Nanobody design against a Hyphomicrobiales addiction module antitoxin

The site on this antitoxin mixed aromatic and aliphatic side chains with acidic and basic ones, spread over helices and loops. A binder had to cover the nonpolar patches without burying unpaired charges. The structures and outcomes below are model-based predictions, and none was tested experimentally.

Target sequence: MVLETTRFDVLDHLKTPEERVAYLEAAFEDGDPSLIAHALGDVARSIGMTTVAKEAGITREALYRSLSENGDPKLSTLLGVMKALGLHLSVTATDKRAA

Starting nanobody sequence: QVQLVESGGGLVQAGDSLRLSCAASGRSSKFDVEGWFRQALGKEREFVAVIVFGGRSTYYTDSVKGRFTISRDNAKNTVYLQMNSLKPEDTAVYYCARIVREPDPDSDSYIEYDYWGQGTQVTVSS

A model of the two together, with the target as the first chain:
């Protein structure tokens, strides 16, 4: 018996912390706030929206709206979600010279 | 409201390379999953390769890893599948697909709307 899926589900590829970080880094590298919000929504769904919302200190519905395609989360919401995901933001200067 | 047109299929010998193209018109979004699925005669359609985030994340089924490369030209709204080291078991109709995902507010799931091209035949002889 061969178990095959006829569909692709991104959430099946977001089960480990390493997979989640790689996914989010791709979105942040793009820089589009809507893409970043959507990517955070994917990761939050892979964990559970109710769980993430509780840890971020907001309602599930507020989290849903903030992380939707048309969402524009406040900075405090973004940081709360990152903390709930076990992540923090850091900044690195860009070095344009080749080594 | 997405139209997908595949091209580049054909008959080749084992070990050859082939490049498929999928030109899309209509809606364009980095939120969509875009890519290629295939269906061999008498088998179910299977995932081959997809792009997310306009090319920044890619995923492959195990049997094609290292041989196939998916890429996207965002200016042309076109997705490519470079197929190297082709084997007879790669023989199938290859379908370009775009999967539009809308979050379901009542679950941890998505409502999905799939758009498919007409398919292009790839035949690999031994």
């Amino acid at each position: 018996m061969v178990l095959e899926t006829t569909r692709f589900d991104v959430l099946d590829h977001l089960k480990t912390p390493e997979e989640r970080v790689a996914y989010l880094e791709a979105a942040f590298e793009d820089g589009d706030p809507s893409l970043i919000a959507h990517a955070l929504g994917d990761v939050a769904r892979s964990i559970g929206m109710t769980t993430v919302a509780k840890e971020a200190g907001i309602t599930r519905e507020a989290l849903y709206r903030s992380l939707s395609e048309n969402g524009d989360p406040k900075l405090s919401t973004l940081l709360g979600v990152m903390k709930a995901l076990g992540l923090h933001l850091s900044v690195t200067a860009t070095d344009k010279r080749a080594a | 409201q997405v139209q997908l047109v595949e091209s580049g299929g054909g008959l080749v010998q084992a070990g050859d390379s082939l490049r498929l193209s999928c030109a899309a018109s209509g809606r364009s979004s980095k939120f969509d999953v875009e890519g290629w699925f295939r269906q061999a005669l008498g088998k179910e359609r299977e995932f081959v390769a997809v792009i997310v985030f306009g090319g920044r994340s890619t995923y492959y089924t195990d049997s094609v890893k290292g041989r196939f490369t998916i890429s996207r030209d965002n200016a042309k709204n076109t997705v490519y599948l470079q197929m190297n080291s082709l084997k007879p078991e790669d023989t199938a109709v290859y379908y370009c697909a775009r999967i539009v995902r809308e979050p379901d507010p009542d679950s941890d799931s998505y409502i999905e709307y799939d758009y498919w091209g007409q398919g292009t035949q790839v035949t690999v002889s031994s």

Residues are numbered sequentially along each chain, not by an antibody scheme. Every replacement was in the nanobody, and each mutant was made from and compared with the best design so far, called the working design.

Introducing F53Y, S107T and Y110A was predicted to lower binding. In CDR2, F53 had rested against target Y23, L35 and A39. In CDR3, S107 had made a backbone hydrogen bond to target R60, and Y110 had hydrogen-bonded to target D42 and R45. Alanine cannot supply those side-chain bonds, but the mutant could not be placed reliably, leaving the cause open.

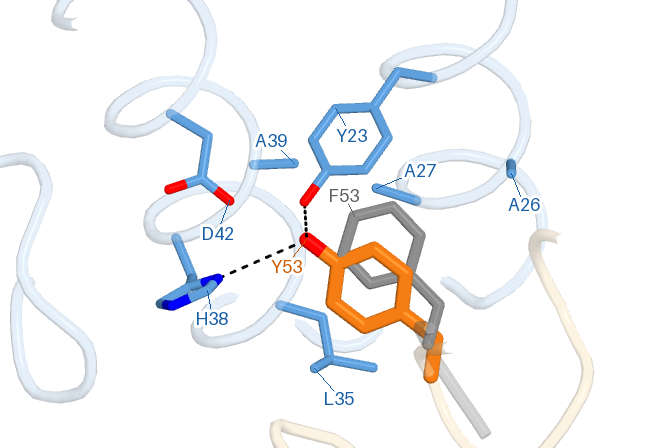
F53Y near target Y23, L35 and A39, with the old side chain gray, the new one orange and target residues blue. Only one of the repeated predictions is pictured each time, with dashes for its possible hydrogen bonds; the text goes by what most predictions agree on, which may be fewer bonds.

The mutant with K30R, V33I and Y110N was expected to bind about the same. In CDR1, R30 moved the salt bridge from target D30 to D32, and I33 stayed against target F8. N110 lost the ring's contact with target L11 but kept the hydrogen bonds to D42 and R45, suggesting that a smaller polar group could serve. The working design stayed unchanged, as after every tie or loss.

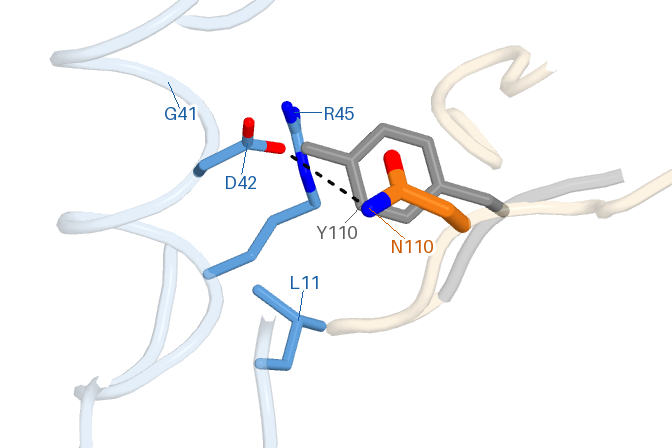
Y110N beside target L11, D42 and R45.

In simulations, the mutant with Y59E, P105W and S107K was predicted to bind less favorably than the working design, and its position was uncertain. Y59 in CDR2 had covered target F8 and H13, while P105 in CDR3 had lain against target Y64. Charge beside an aromatic patch, added bulk or a lysine near target R60 could each have contributed.

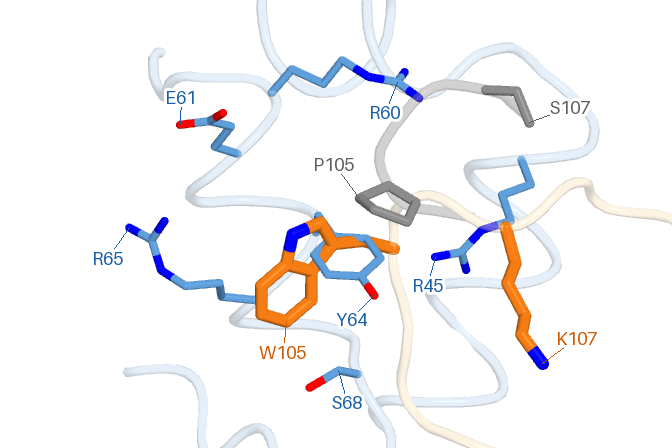
P105W and S107K overlaid on the earlier design's pose, near target R60 and Y64.

Introducing S107D left predicted binding intact. The hydrogen bond to target R60 came from the backbone and survived, and the new carboxylate formed no salt bridge.

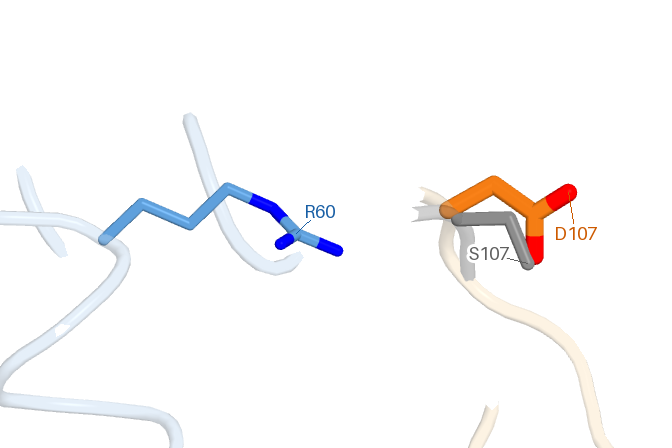
S107D beside target R60.

For the mutant with S29L and F31P, modelled binding was worse, with no dependable placement. In CDR1, S29 had made no lasting contact, but F31 had lain against target S34, L35, H38 and E69. Proline removes that ring and restricts the backbone, a plausible cause that was not tested alone.

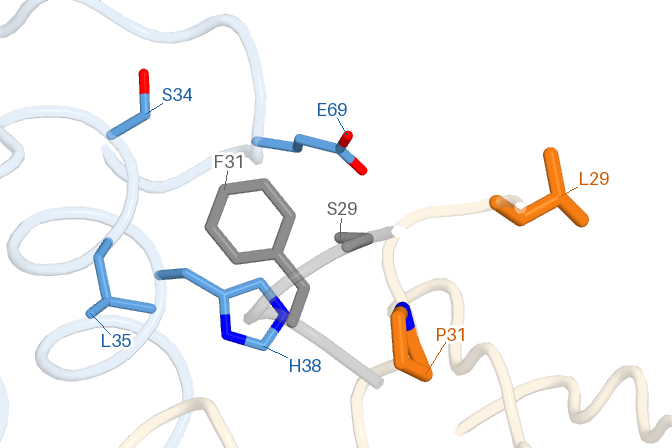
F31P and S29L overlaid on the earlier design's pose, near target S34, L35 and H38.

In the simulated complex, the mutant with F31Y, F53Y and D108Y was predicted to bind less favorably and had no clear position. Both phenylalanines had touched target L35, where added hydroxyls might have been awkward. D108 in CDR3 had formed a salt bridge with target R60 and a hydrogen bond to the M49 backbone, and tyrosine removed its charge.

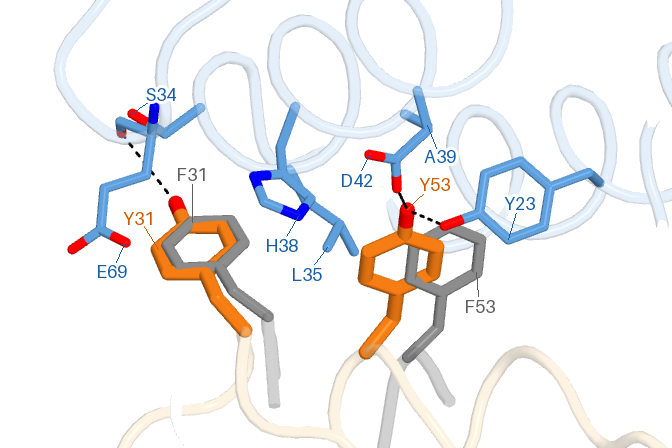
F31Y and F53Y near target Y23, L35 and H38.

Introducing R101L in CDR3 made little difference to computed binding. The salt bridge to target D42 disappeared, and leucine only grazed target V10. Nanobody Y110 gained contact with V10 while losing its hydrogen bond to target R45. The salt bridge appeared dispensable.

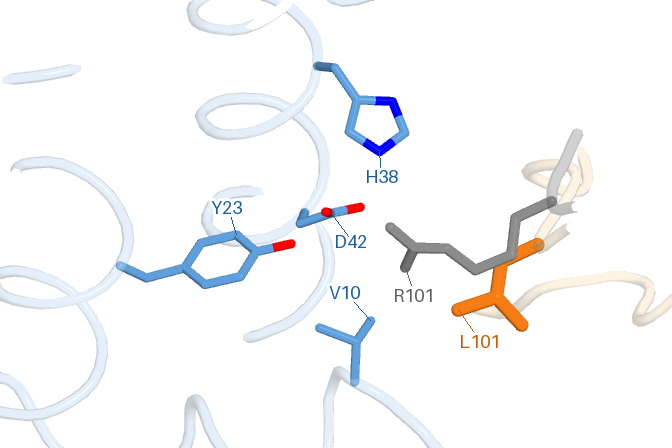
R101L near target V10 and D42.

With V52A and Y59S, predicted binding was far worse, and the nanobody could not be positioned with confidence. V52 had touched target Y23, and Y59 had covered target F8 and H13. Shrinking both CDR2 side chains probably left these rings poorly covered.

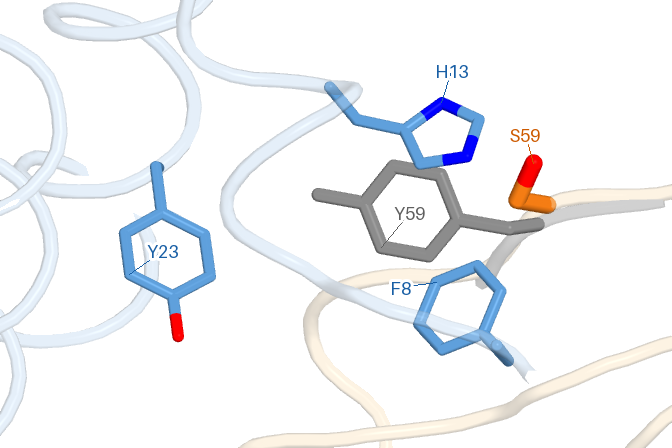
Y59S overlaid on the earlier design's pose, near target F8 and H13.

In simulations, the mutant with V52I and P105V was predicted to bind about as favorably as the working design. I52 touched target V10 instead of Y23. V105 kept both the contact with target Y64 and the backbone hydrogen bond to R60, so the proline ring seemed unnecessary.

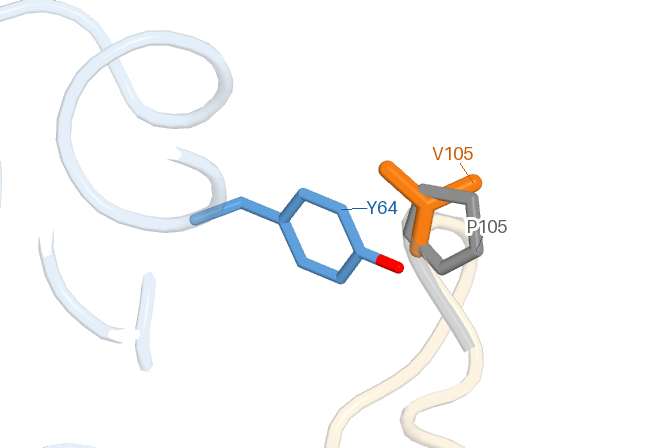
P105V beside target Y64.

Introducing V50I, D104W and D108T was predicted to lower binding sharply, and no reliable complex emerged. V50 in CDR2 had touched target F8, while D104 in CDR3 had only brushed target R60 and Y64. T108 could not retain the salt bridge to R60, although crowding by the other replacements may also have mattered.

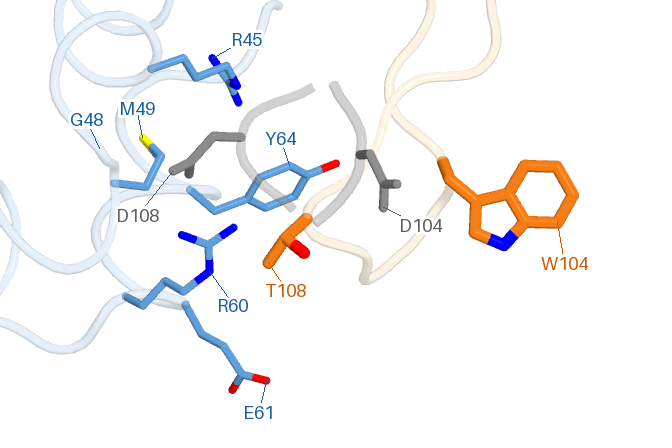
D108T and D104W overlaid on the earlier design's pose, near target M49, R60 and Y64.

The mutant with R101Q, P105E and E112K was expected to bind about the same. Q101 lost the salt bridge to target D42, while E105 kept the contacts with target R60 and Y64. In CDR3, E112 had paired with target R7 but sat near the like charge of D9. K112 paired with D9 instead and hydrogen-bonded to the target F8 backbone. Gains and losses may have cancelled.

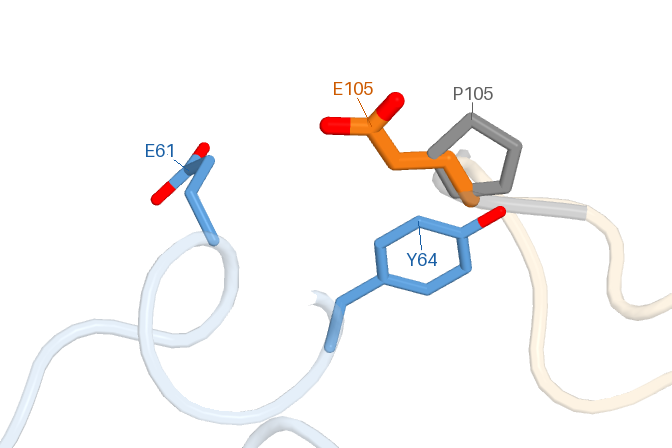
P105E near target E61 and Y64.

In simulations, the F53T mutant was predicted to bind more favorably, and it became the working design. Phenylalanine had reached target Y23, L35 and A39, whereas threonine sat against A26, A27 and L35. The smaller side chain may have fitted closely against the alanines, though the contacts alone did not explain the gain.

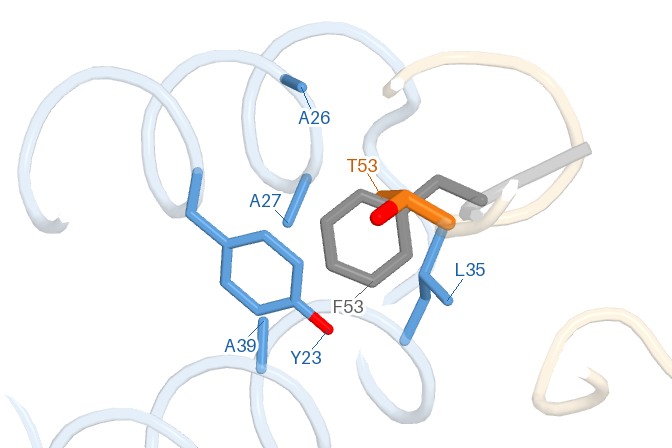
F53T among target Y23, A26, A27, L35 and A39.

Introducing Y59G and Y110D lowered predicted binding greatly and left the complex poorly defined. Glycine removed the cover over target F8 and H13. Y110, which in this working design lay against target R45, became an acid that target D42 might have repelled.

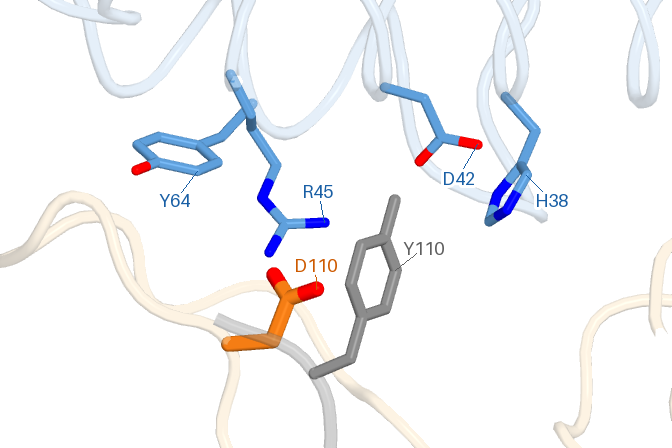
Y110D near target D42 and R45.

For D108Q, modelled binding was far worse. The salt bridge to target R60 was lost, and glutamine lay against target E61 and Y64 instead. Nanobody R101 also came near the like charge of target R45. This single replacement suggested that the aspartate anchored CDR3 in a way a neutral amide could not.

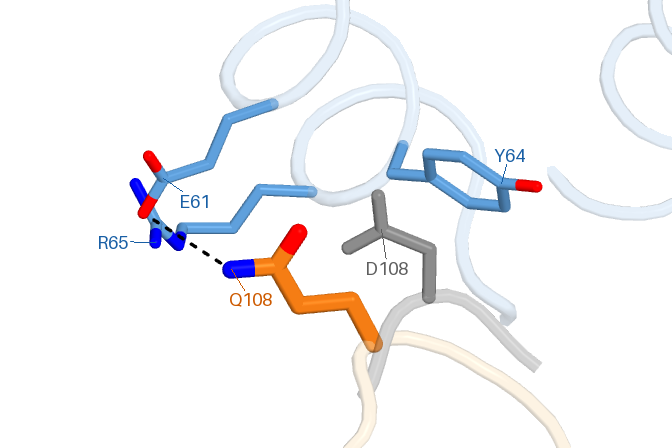
D108Q near target E61 and Y64, with the old binder overlaid on the new pose.

In the simulated complex, the mutant with T53F and G54Y was predicted to bind less favorably than the working design. F53 regained target Y23 and A39. Neighboring G54 had grazed target L35, but tyrosine found no lasting partner. Since threonine had already outperformed phenylalanine at position 53, the loss could not be assigned to Y54.

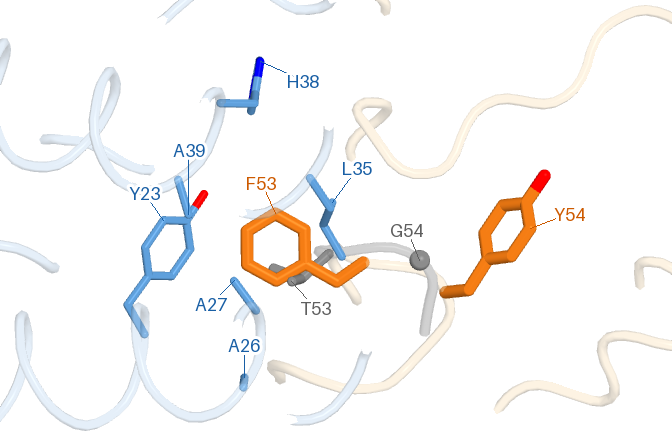
T53F and G54Y near target Y23, L35 and A39.

Introducing E112K and D114Y was predicted to raise binding, and both were carried forward. Neither CDR3 acid had held a steady contact in the working design. K112 formed a salt bridge with target D9, while Y114 lay against target R7 and hydrogen-bonded to the F8 backbone. Nanobody E44, R45 and I99 also gained contacts along target T5 to F8, though F37 lost its contact with F8. Fuller engagement of this segment probably helped, but neither replacement was tested alone.

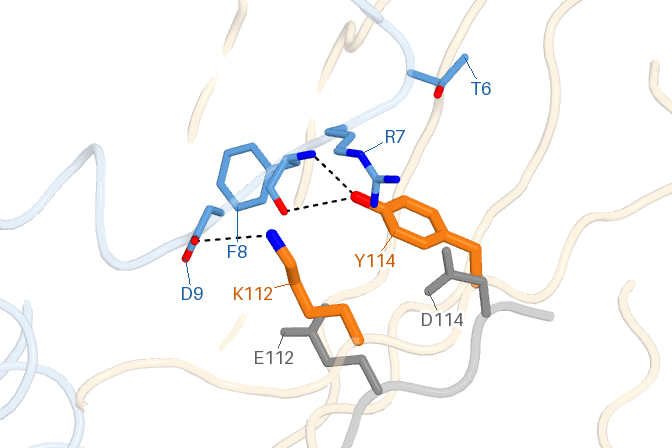
D114Y and E112K beside target T6, R7, F8 and D9.

The mutant with T53F, S57K and V100K was expected to bind better, and it became the working design. T53 had by then only skimmed target Y23 and L35, whereas F53 contacted both, along with A26, A27 and A39. In CDR2, K57 touched target A26 where serine had touched Y23. Position 100 in CDR3 made no steady contact before or after. Nanobody F37 regained target F8, while Y114 lost target R7. The ring's value may have depended on its surroundings, but no replacement could be credited separately.

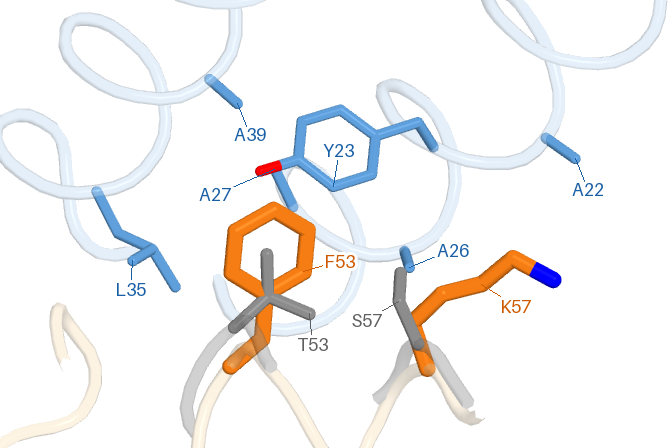
T53F and S57K near target Y23, A26, A27 and L35.

In simulations, the mutant with R101Q, S109G and Y113D was predicted to bind about as favorably as the working design. Q101 gave up a hydrogen bond to target H38 and the salt bridge to D42, again suggesting that arginine was optional. Elsewhere in CDR3, position 109 still only brushed target R45, and position 113 had no lasting partner.

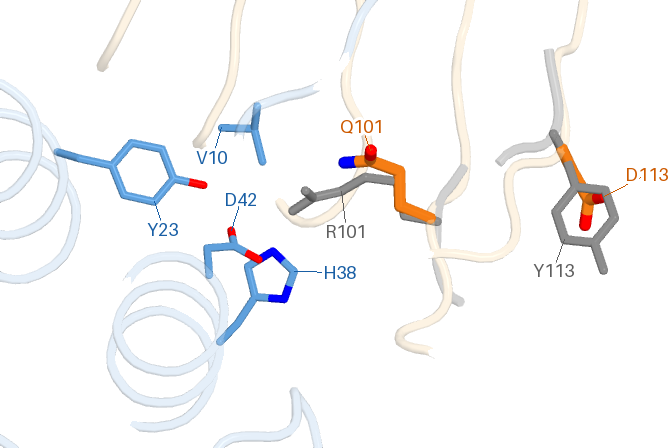
R101Q and Y113D, with target V10, H38 and D42.

Introducing K30H, R56S and Y59L was predicted to lower binding. K30 had formed salt bridges with target D30 and D32, and R56 in CDR2 with target D30. Histidine and serine barely reached this acidic patch. L59 still touched target F8 and H13, so the lost charge pairs were the likelier cause.

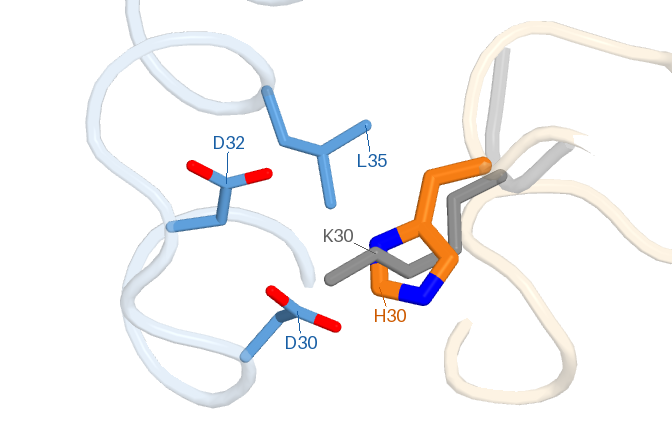
K30H near target D30, D32 and L35.

The best design overall carried S57K, V100K, E112K and D114Y, with position 53 back at phenylalanine. Its predicted binding was far better than the start's, and its interface was modelled with confidence.

Final sequence: QVQLVESGGGLVQAGDSLRLSCAASGRSSKFDVEGWFRQALGKEREFVAVIVFGGRKTYYTDSVKGRFTISRDNAKNTVYLQMNSLKPEDTAVYYCARIKREPDPDSDSYIKYYYWGQGTQVTVSS

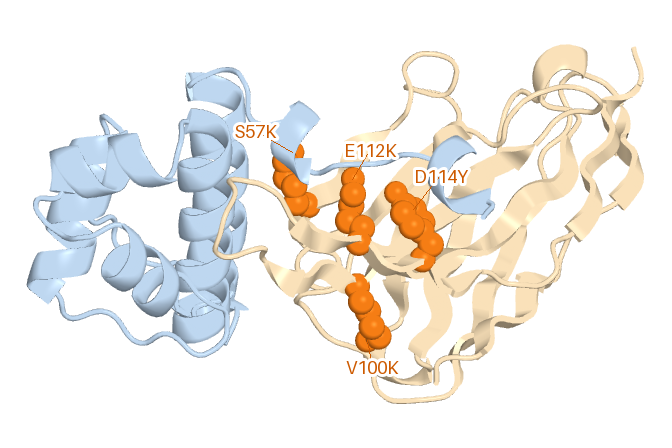
The final complex, with the target pale blue, the nanobody pale orange and side chains that differ from the start as orange spheres.

For this target, the predictions favored an aspartate at nanobody position 108 facing target R60, the clearest single requirement. They also favored basic side chains at 30 and 56 facing the target's acidic patch around D30, and K112 together with Y114 along target F8 and D9. Nonpolar side chains at nanobody positions 33, 37, 47, 50, 59 and 99 surrounded target F8, and F31 covered target L35. Position 53 suited threonine or phenylalanine depending on context, and 110 appeared to suit a neutral hydrogen-bonding side chain. Positions 101, 105 and 107 tolerated some variation.

The predictions argued most directly against neutralizing D108. On weaker evidence from combined replacements, they also disfavored small or acidic residues at 59, alanine or aspartate at 110, proline at 31, tyrosine at 31 or 53, and removing the positive charges at 30 and 56 together.